Side-chain swaps in a nanobody designed against an antibiotic biosynthesis monooxygenase

The target was an antibiotic biosynthesis monooxygenase from Gammaproteobacteria.

Target sequence: MLTIIARPTVDPTQLEKVKAAMLELVMQSRQEEGCLFYELHQDKQQSNRFVFVETWQNKALWKQHMEGEAIRTFNEKISGAIIGFELQEMTKIA

Starting nanobody, numbered sequentially along the chain: QVQLVETGGGLVQPGGSLRLSCTASGFDDIIYRMTWYRQAPGKQRELVAVIASIFNYINYTDSVRGRFTISRDNTKNMVYLQMNSLKPEDTAVYYCNVNDSDSWGQGTQVTVSS

Computed backbone of the complex, before any changes:
């Protein structure tokens, strides 16, 4: 199993557009092969900071997601609106 | 086995331009983030520019913003750094990196001198 933590920081002037696109991405991603868990969290104090928490059956299925239509469409919708991000590939150990 | 090859460095005069290229090979994984770093003699390696396919994210360190442009060719796993208006302080060995890995190439030397 593969855990993905993705932490985008959104341009505050485009927050509503990006949030809407992120919600669509979550819904589409949950339908994809190998997606075991896919959630979006918004920071309570800095509302332009988000966390995707994802669990994939394996890395190959996550790679398929990253090359897939949902990600492509999402990236087009939010192009230019992300001002920072971190991504971590993790193994669940407990 | 991850392999990174940087090319395009050289000697240029202040105000000149160079285009760096990085080829990444031996990956079984998706490359979602490519980064240029540089290291001047006696200094720590520093981030210069980042391009990511996830989130369509691009960013630059302040000292190069407006002068350098990062781009990538997803079909060839290549990343480029177009460097314009070069200054002596840009003199360094430039390295590319993928997915914030521990893998590094030999780098390419950029020397800006009159």
């Amino acid at each position: 199993m593969l855990t993905i933590i993705a932490r985008p920081t959104v341009d505050p002037t485009q927050l509503e557009k990006v949030k809407a696109a992120m919600l669509e991405l979550v819904m589409q991603s949950r339908q994809e092969e190998g997606c075991l868990f896919y959630e979006l969290h918004q920071d309570k104090q800095q509302s332009n900071r988000f966390v995707f928490v994802e669990t994939w059956q394996n890395k190959a299925l996550w790679k398929q997601h990253m090359e897939g239509e949902a990600i492509r469409t999402f990236n087009e919708k939010i192009s230019g609106a992300i001002i920072g991000f971190e991504l971590q590939e993790m193994t669940k150990i407990a | 086995q991850v392999q990174l090859v940087e090319t395009g460095g050289g000697l240029v005069q202040p105000g000149g331009s160079l285009r760096l290229s990085c080829t990444a090979s031996g990956f079984d994984d998706i490359i979602y983030r490519m980064t240029w770093y540089r290291q001047a003699p006696g200094k720590q390696r520093e981030l210069v520019a980042v391009i990511a396919s996830i989130f369509n994210y691009i960013n630059y360190t302040d000292s190069v913003r407006g002068r350098f442009t990062i781009s990538r060719d997803n079909t060839k796993n290549m990343v480029y750094l177009q460097m314009n208006s070069l200054k002596p302080e840009d003199t360094a060995v430039y390295y590319c990196n993928v997915n914030d890995s521990d893998s590094w190439g030999q780098g390419t030397q950029v020397t800006v001198s009159s």

All structures and effects on binding were computed, and none was measured.

Step 1 made the swap Y57N in CDR2 of the nanobody, and predicted affinity was lower. Y57 had lain against the target's I82, I83, G84 and F85. N57 formed a hydrogen bond to the I82 backbone but packed only on F85. The new bond probably did not repay the loss of a broad ring over this nonpolar stretch. The starting design remained the baseline.

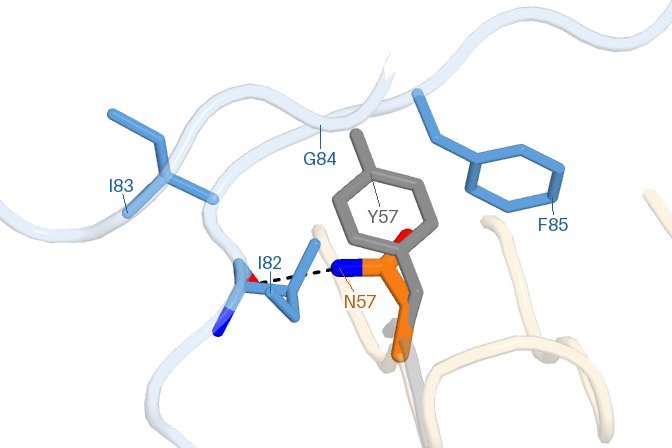
Y57N beside target I82, I83, G84 and F85, with the old side chain gray, the new one orange and target residues blue. Throughout, dashed lines are the polar contacts of just the one model drawn; the text counts only contacts that most of the models share.

Step 2 combined I30L/R33Y/I54G/Y57R, and the variant was far less likely to bind, by the model. In the baseline, I30 rested on the target helix bearing W62, K63, M66 and E67, while R33 bonded to the target's F85 backbone. I54 packed on target M66 and F85, and Y57 covered the stretch from I82 to F85. The variant could not be placed reliably, so the loss could not be traced to any one swap.

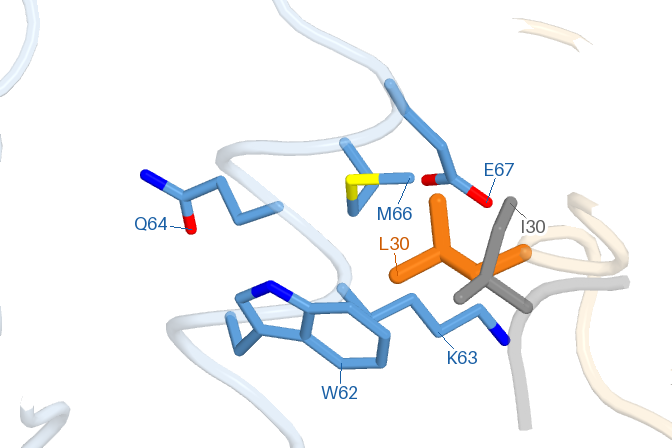
I30L, overlaid on the baseline pose, near target W62, K63, M66 and E67.

Step 3 tested I30V alone in CDR1, which was predicted to be harmless. Valine, one carbon smaller, still reached the target's W62, K63 and M66 and gave up only E67. That contact apparently contributed little. With no gain, the baseline kept I30.

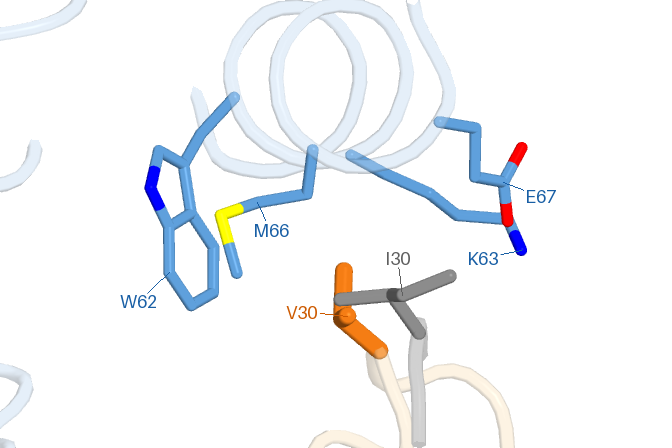
I30V against target W62, K63, M66 and E67.

In step 4, N56D in CDR2 ranked about the same as the baseline. N56 had bonded to the backbone of target N75 and packed on N75 and S79. Aspartate, similar in shape but unable to donate a side-chain hydrogen bond, bonded to S79 and packed there instead. One polar contact seemed to substitute for the other, and the swap was not kept.

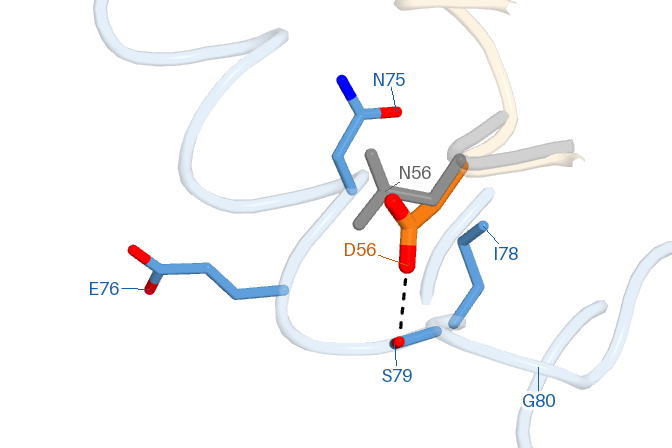
N56D near target N75, E76, I78 and S79.

Step 5 introduced I30Y, and predicted affinity was higher. Tyrosine touched the same target residues as isoleucine had: W62, K63, M66 and E67. The gain was therefore not explained by new partners, although a large ring may cover the tryptophan, the methionine and the aliphatic stem of the lysine more fully. The Y30 design became the baseline.

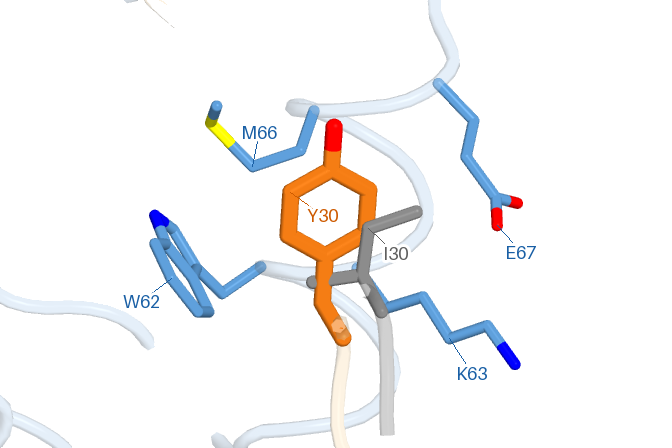
I30Y against target W62, K63, M66 and E67.

Step 6 paired S53H with N56L in CDR2, and the predicted effect was negative. The backbone of S53 had bonded to target N75, whereas H53 only grazed that residue. L56 still packed on target N75 and S79 but lacked the hydrogen bond that N56 had made. Loosening the loop's polar hold on N75 was a plausible cause, and the pair was set aside.

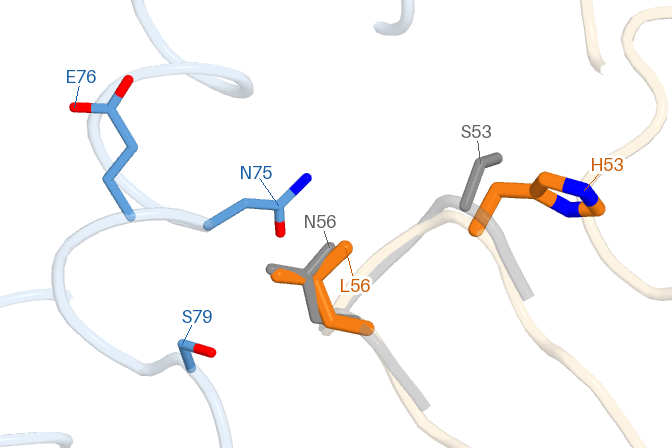
S53H/N56L near target N75, E76 and S79.

Step 7 applied D29E/S53H/I54K/N56L, which ranked better than the baseline. I54 had made only nonpolar contacts, with target M66, F85 and L87. K54 kept these and reached further, packing on the target's A6, hydrogen bonding to its Y38 and H65, and forming a salt bridge with its E54. Lysine suits such a site because its long hydrocarbon stem can pass nonpolar residues and deliver a charge to polar partners beyond them. The backbones of K54 and L56 now bonded to target N75, while that of F55 no longer did, and H53 bonded to the target's M66 backbone.

CDR1 also shifted. E29 lost the salt bridge that D29 had made with target K59, but the backbones of D28 and Y30 gained bonds to target K59 and E89, respectively. Since S53H/N56L had been unfavorable without the other swaps, the gain evidently depended on D29E, I54K or both. The contacts pointed to the lysine, although it was not tested alone. All four swaps entered the baseline.

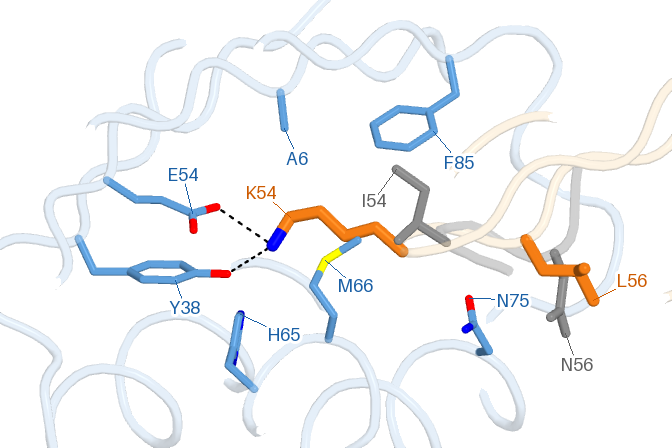
I54K/N56L among target A6, Y38, E54, H65, M66, N75 and F85.

For step 8, R33G/A52M/H53L/L56N, predicted affinity was lower. Glycine lost the bond from R33 to the target's F85 backbone, and leucine lost the bond from H53 to the target's M66 backbone. N56 packed on target N75 without bonding to it, and the backbone bonds of D28 and Y30 also disappeared. M52 packed on target F85 more than alanine had, but this apparently did not offset the missing hydrogen bonds. The baseline was unchanged.

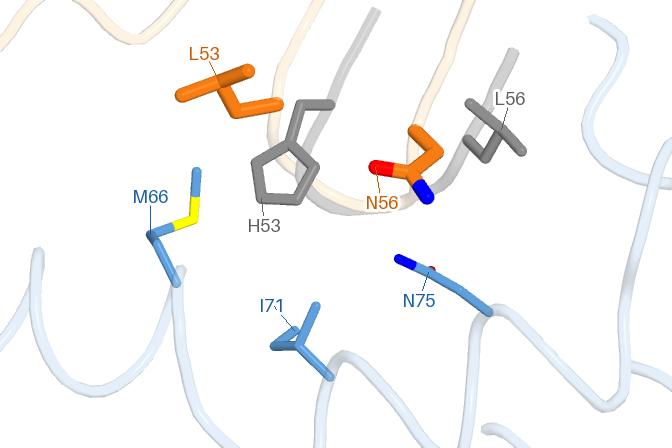
H53L/L56N near target M66, I71 and N75.

Step 9, Y30L/Y32Q/H53D/L56M, ranked far worse. It removed both CDR1 tyrosines: Y30 from the target's W62 helix, and Y32, which had packed on target F85, E86 and L87 and bonded to the L87 backbone. It also replaced H53 and L56, which had bonded to target M66 and N75. The loss of aromatic surface may have mattered, but no dependable complex was obtained in which to check this.

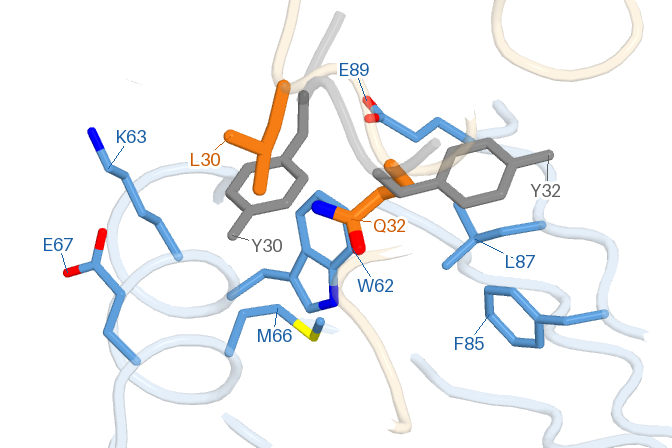
Y30L/Y32Q near target W62, K63, M66, F85, L87 and E89.

Step 10 exchanged two tyrosines for methionine, Y32M/Y57M, and the predicted effect was strongly negative. M32 still packed on target F85 and L87 but lost E86 and the bond to the L87 backbone, which the tyrosine hydroxyl had probably supplied. M57 touched target I82, I83 and G84, as Y57 had. Flexible nonpolar chains thus seemed poor substitutes for rings along this target strand, although the two swaps were not separated.

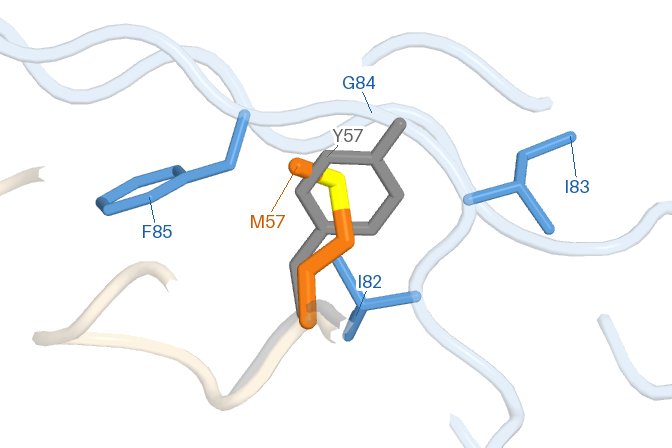
Y57M beside target I82, I83, G84 and F85.

With F55M/Y57Q in step 11, the nanobody was much less likely to bind, by the model. F55 had occupied a hydrophobic pocket formed by the target's P8, L25, F52, F74, I82 and F85, with Y57 alongside on I82, I83 and G84. The variant's position on the target was uncertain. Methionine might have filled the aromatic-lined pocket less well, and glutamine might have repeated the shortcoming of asparagine at 57.

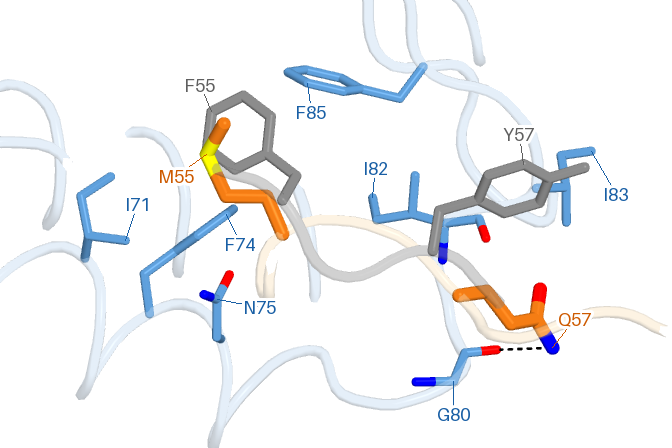
F55M/Y57Q near target I71, F74, N75, I82, I83 and F85.

Step 12 made Y30G/M34F/K54V/L56G, a set predicted to be very harmful. It stripped the side chains from Y30 and L56, which had rested on the target's W62 helix and N75, and removed the amine that linked K54 to target Y38, H65 and E54. M34 had made no lasting contact with the target. No trustworthy pose emerged, and lost contacts could not be distinguished from changes in loop shape or flexibility.

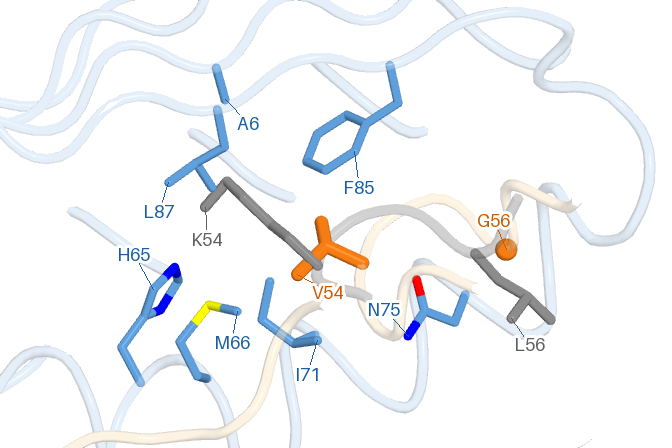
K54V/L56G near target A6, H65, M66, N75, F85 and L87.

In step 13, F55W/Y57R gave much lower predicted affinity. Tryptophan kept position 55 aromatic but may have been too bulky for the pocket that held F55. Arginine put a charge where Y57 had covered target I82, I83 and G84. The model settled on no clear arrangement, so both explanations remained conjecture.

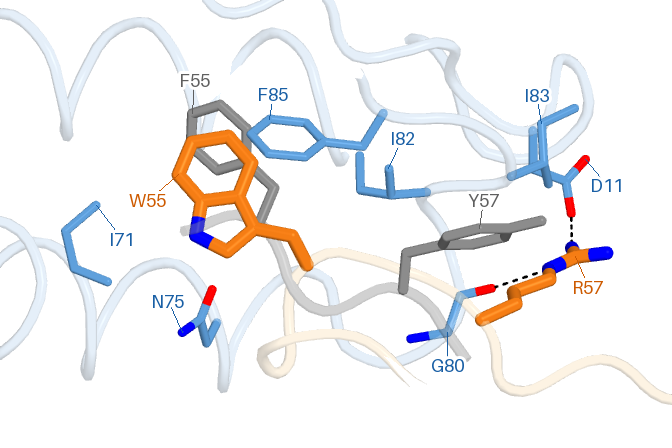
F55W/Y57R near target D11, I71, N75, I82, I83 and F85.

Step 14 tested F55R by itself, and it ranked far worse. The contacts of F55 with target P8, L25, F52, F74, I82 and F85 gave way to a complex that could not be modelled with confidence. Here one swap was enough, most likely because the pocket offered no partner for a buried charge. The baseline retained F55.

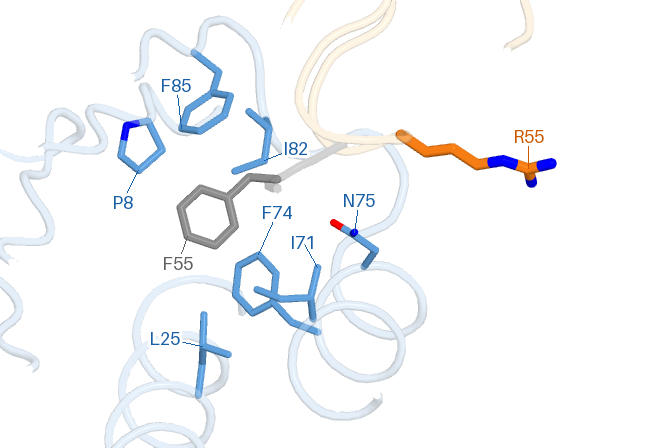
F55R, overlaid on the baseline pose, among target P8, L25, F52's neighbors F74, I82 and F85, and N75.

Step 15 introduced R33K/Y57W, which was predicted to be helpful. K33 preserved the bond that arginine had made to the target's F85 backbone. W57 kept the packing on target I82, I83 and G84, extended it to F85, and added a hydrogen bond to the I83 backbone. Elsewhere, K54 lost contact with target L87. The indole, with its wider face and NH donor, was the likelier source of the gain, though neither swap was tested alone. Both were carried into the baseline.

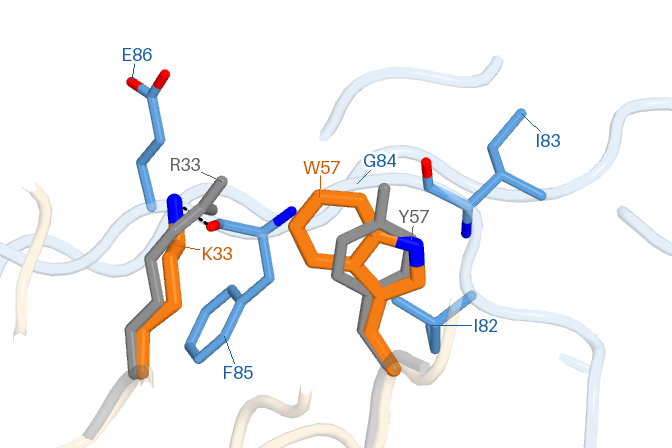
R33K/Y57W along target I82, I83, G84, F85 and E86.

Step 16 placed valine at two positions, Y30V/K54V, and predicted affinity was far lower. V30 still packed on target W62, K63 and M66 but lost the backbone bond to E89. V54 touched only target M66, giving up A6, F85 and every polar link that K54 had made. The bonds from D28 and K33 also vanished, and E29 formed a salt bridge with target K59 while coming close to the like charge of E89. Removing the lysine probably accounted for much of the loss, with the missing Y30 ring adding to it.

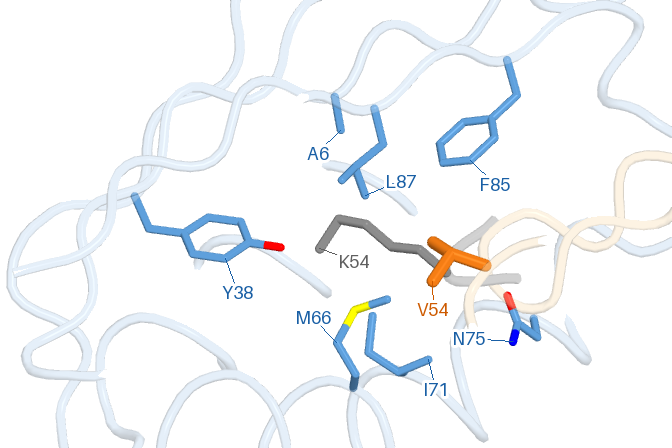
K54V near target A6, Y38, M66, N75, F85 and L87.

Step 17 made K54I/L56D, and the variant ranked far worse. I54 packed on target M66 and F85 but could not engage Y38, H65 or E54. D56 bonded to target S79 in place of N75, and the backbone bonds of D28 and Y30 were lost. Aspartate at 56 had been neutral in step 4, albeit in a different background, which again suggested that the lysine was the main loss. The baseline stayed as it was.

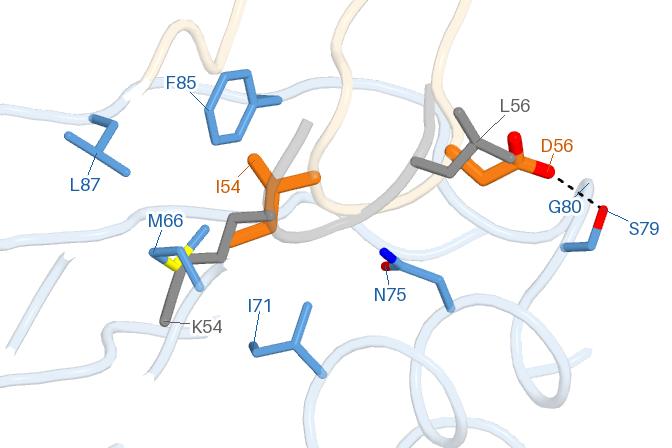
K54I/L56D near target M66, N75, S79, F85 and L87.

The best design overall came from step 15 and carried D29E/I30Y/R33K/S53H/I54K/N56L/Y57W. It ranked far better than the starting nanobody, and its interface was predicted with confidence.

Final sequence: QVQLVETGGGLVQPGGSLRLSCTASGFDEYIYKMTWYRQAPGKQRELVAVIAHKFLWINYTDSVRGRFTISRDNTKNMVYLQMNSLKPEDTAVYYCNVNDSDSWGQGTQVTVSS

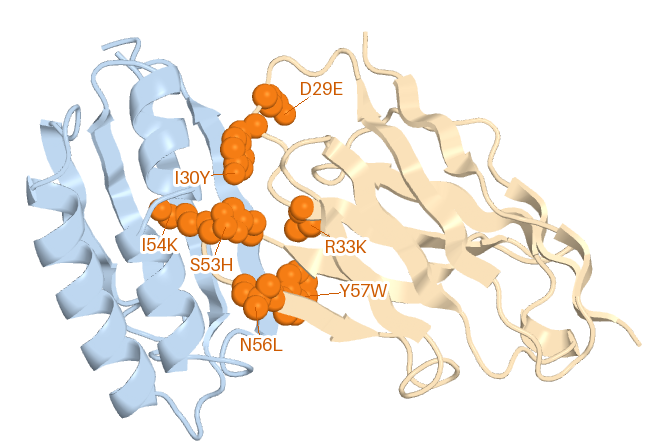
The final complex, with the target pale blue, the nanobody pale orange and side chains that differ from the start as orange spheres.

The predictions favored an interface centered on two adjacent CDR2 residues: phenylalanine at 55 in the target's hydrophobic pocket, and lysine at 54 reaching the target's Y38, H65 and E54. Around them, they favored aromatic side chains, with tyrosine at 30 on the W62 helix, tyrosine at 32 along target F85 to L87, and tryptophan at 57 over target I82 to F85. Hydrogen bonds to the target backbone, from a basic residue at 33 and histidine at 53, accompanied these contacts, while position 56 appeared more dependent on its neighbors. The predictions argued most directly against a charge at 55 and a small polar residue at 57. From combined swaps, they also argued against other replacements for F55, short nonpolar residues in place of K54, and trading the interface rings for smaller or more flexible chains.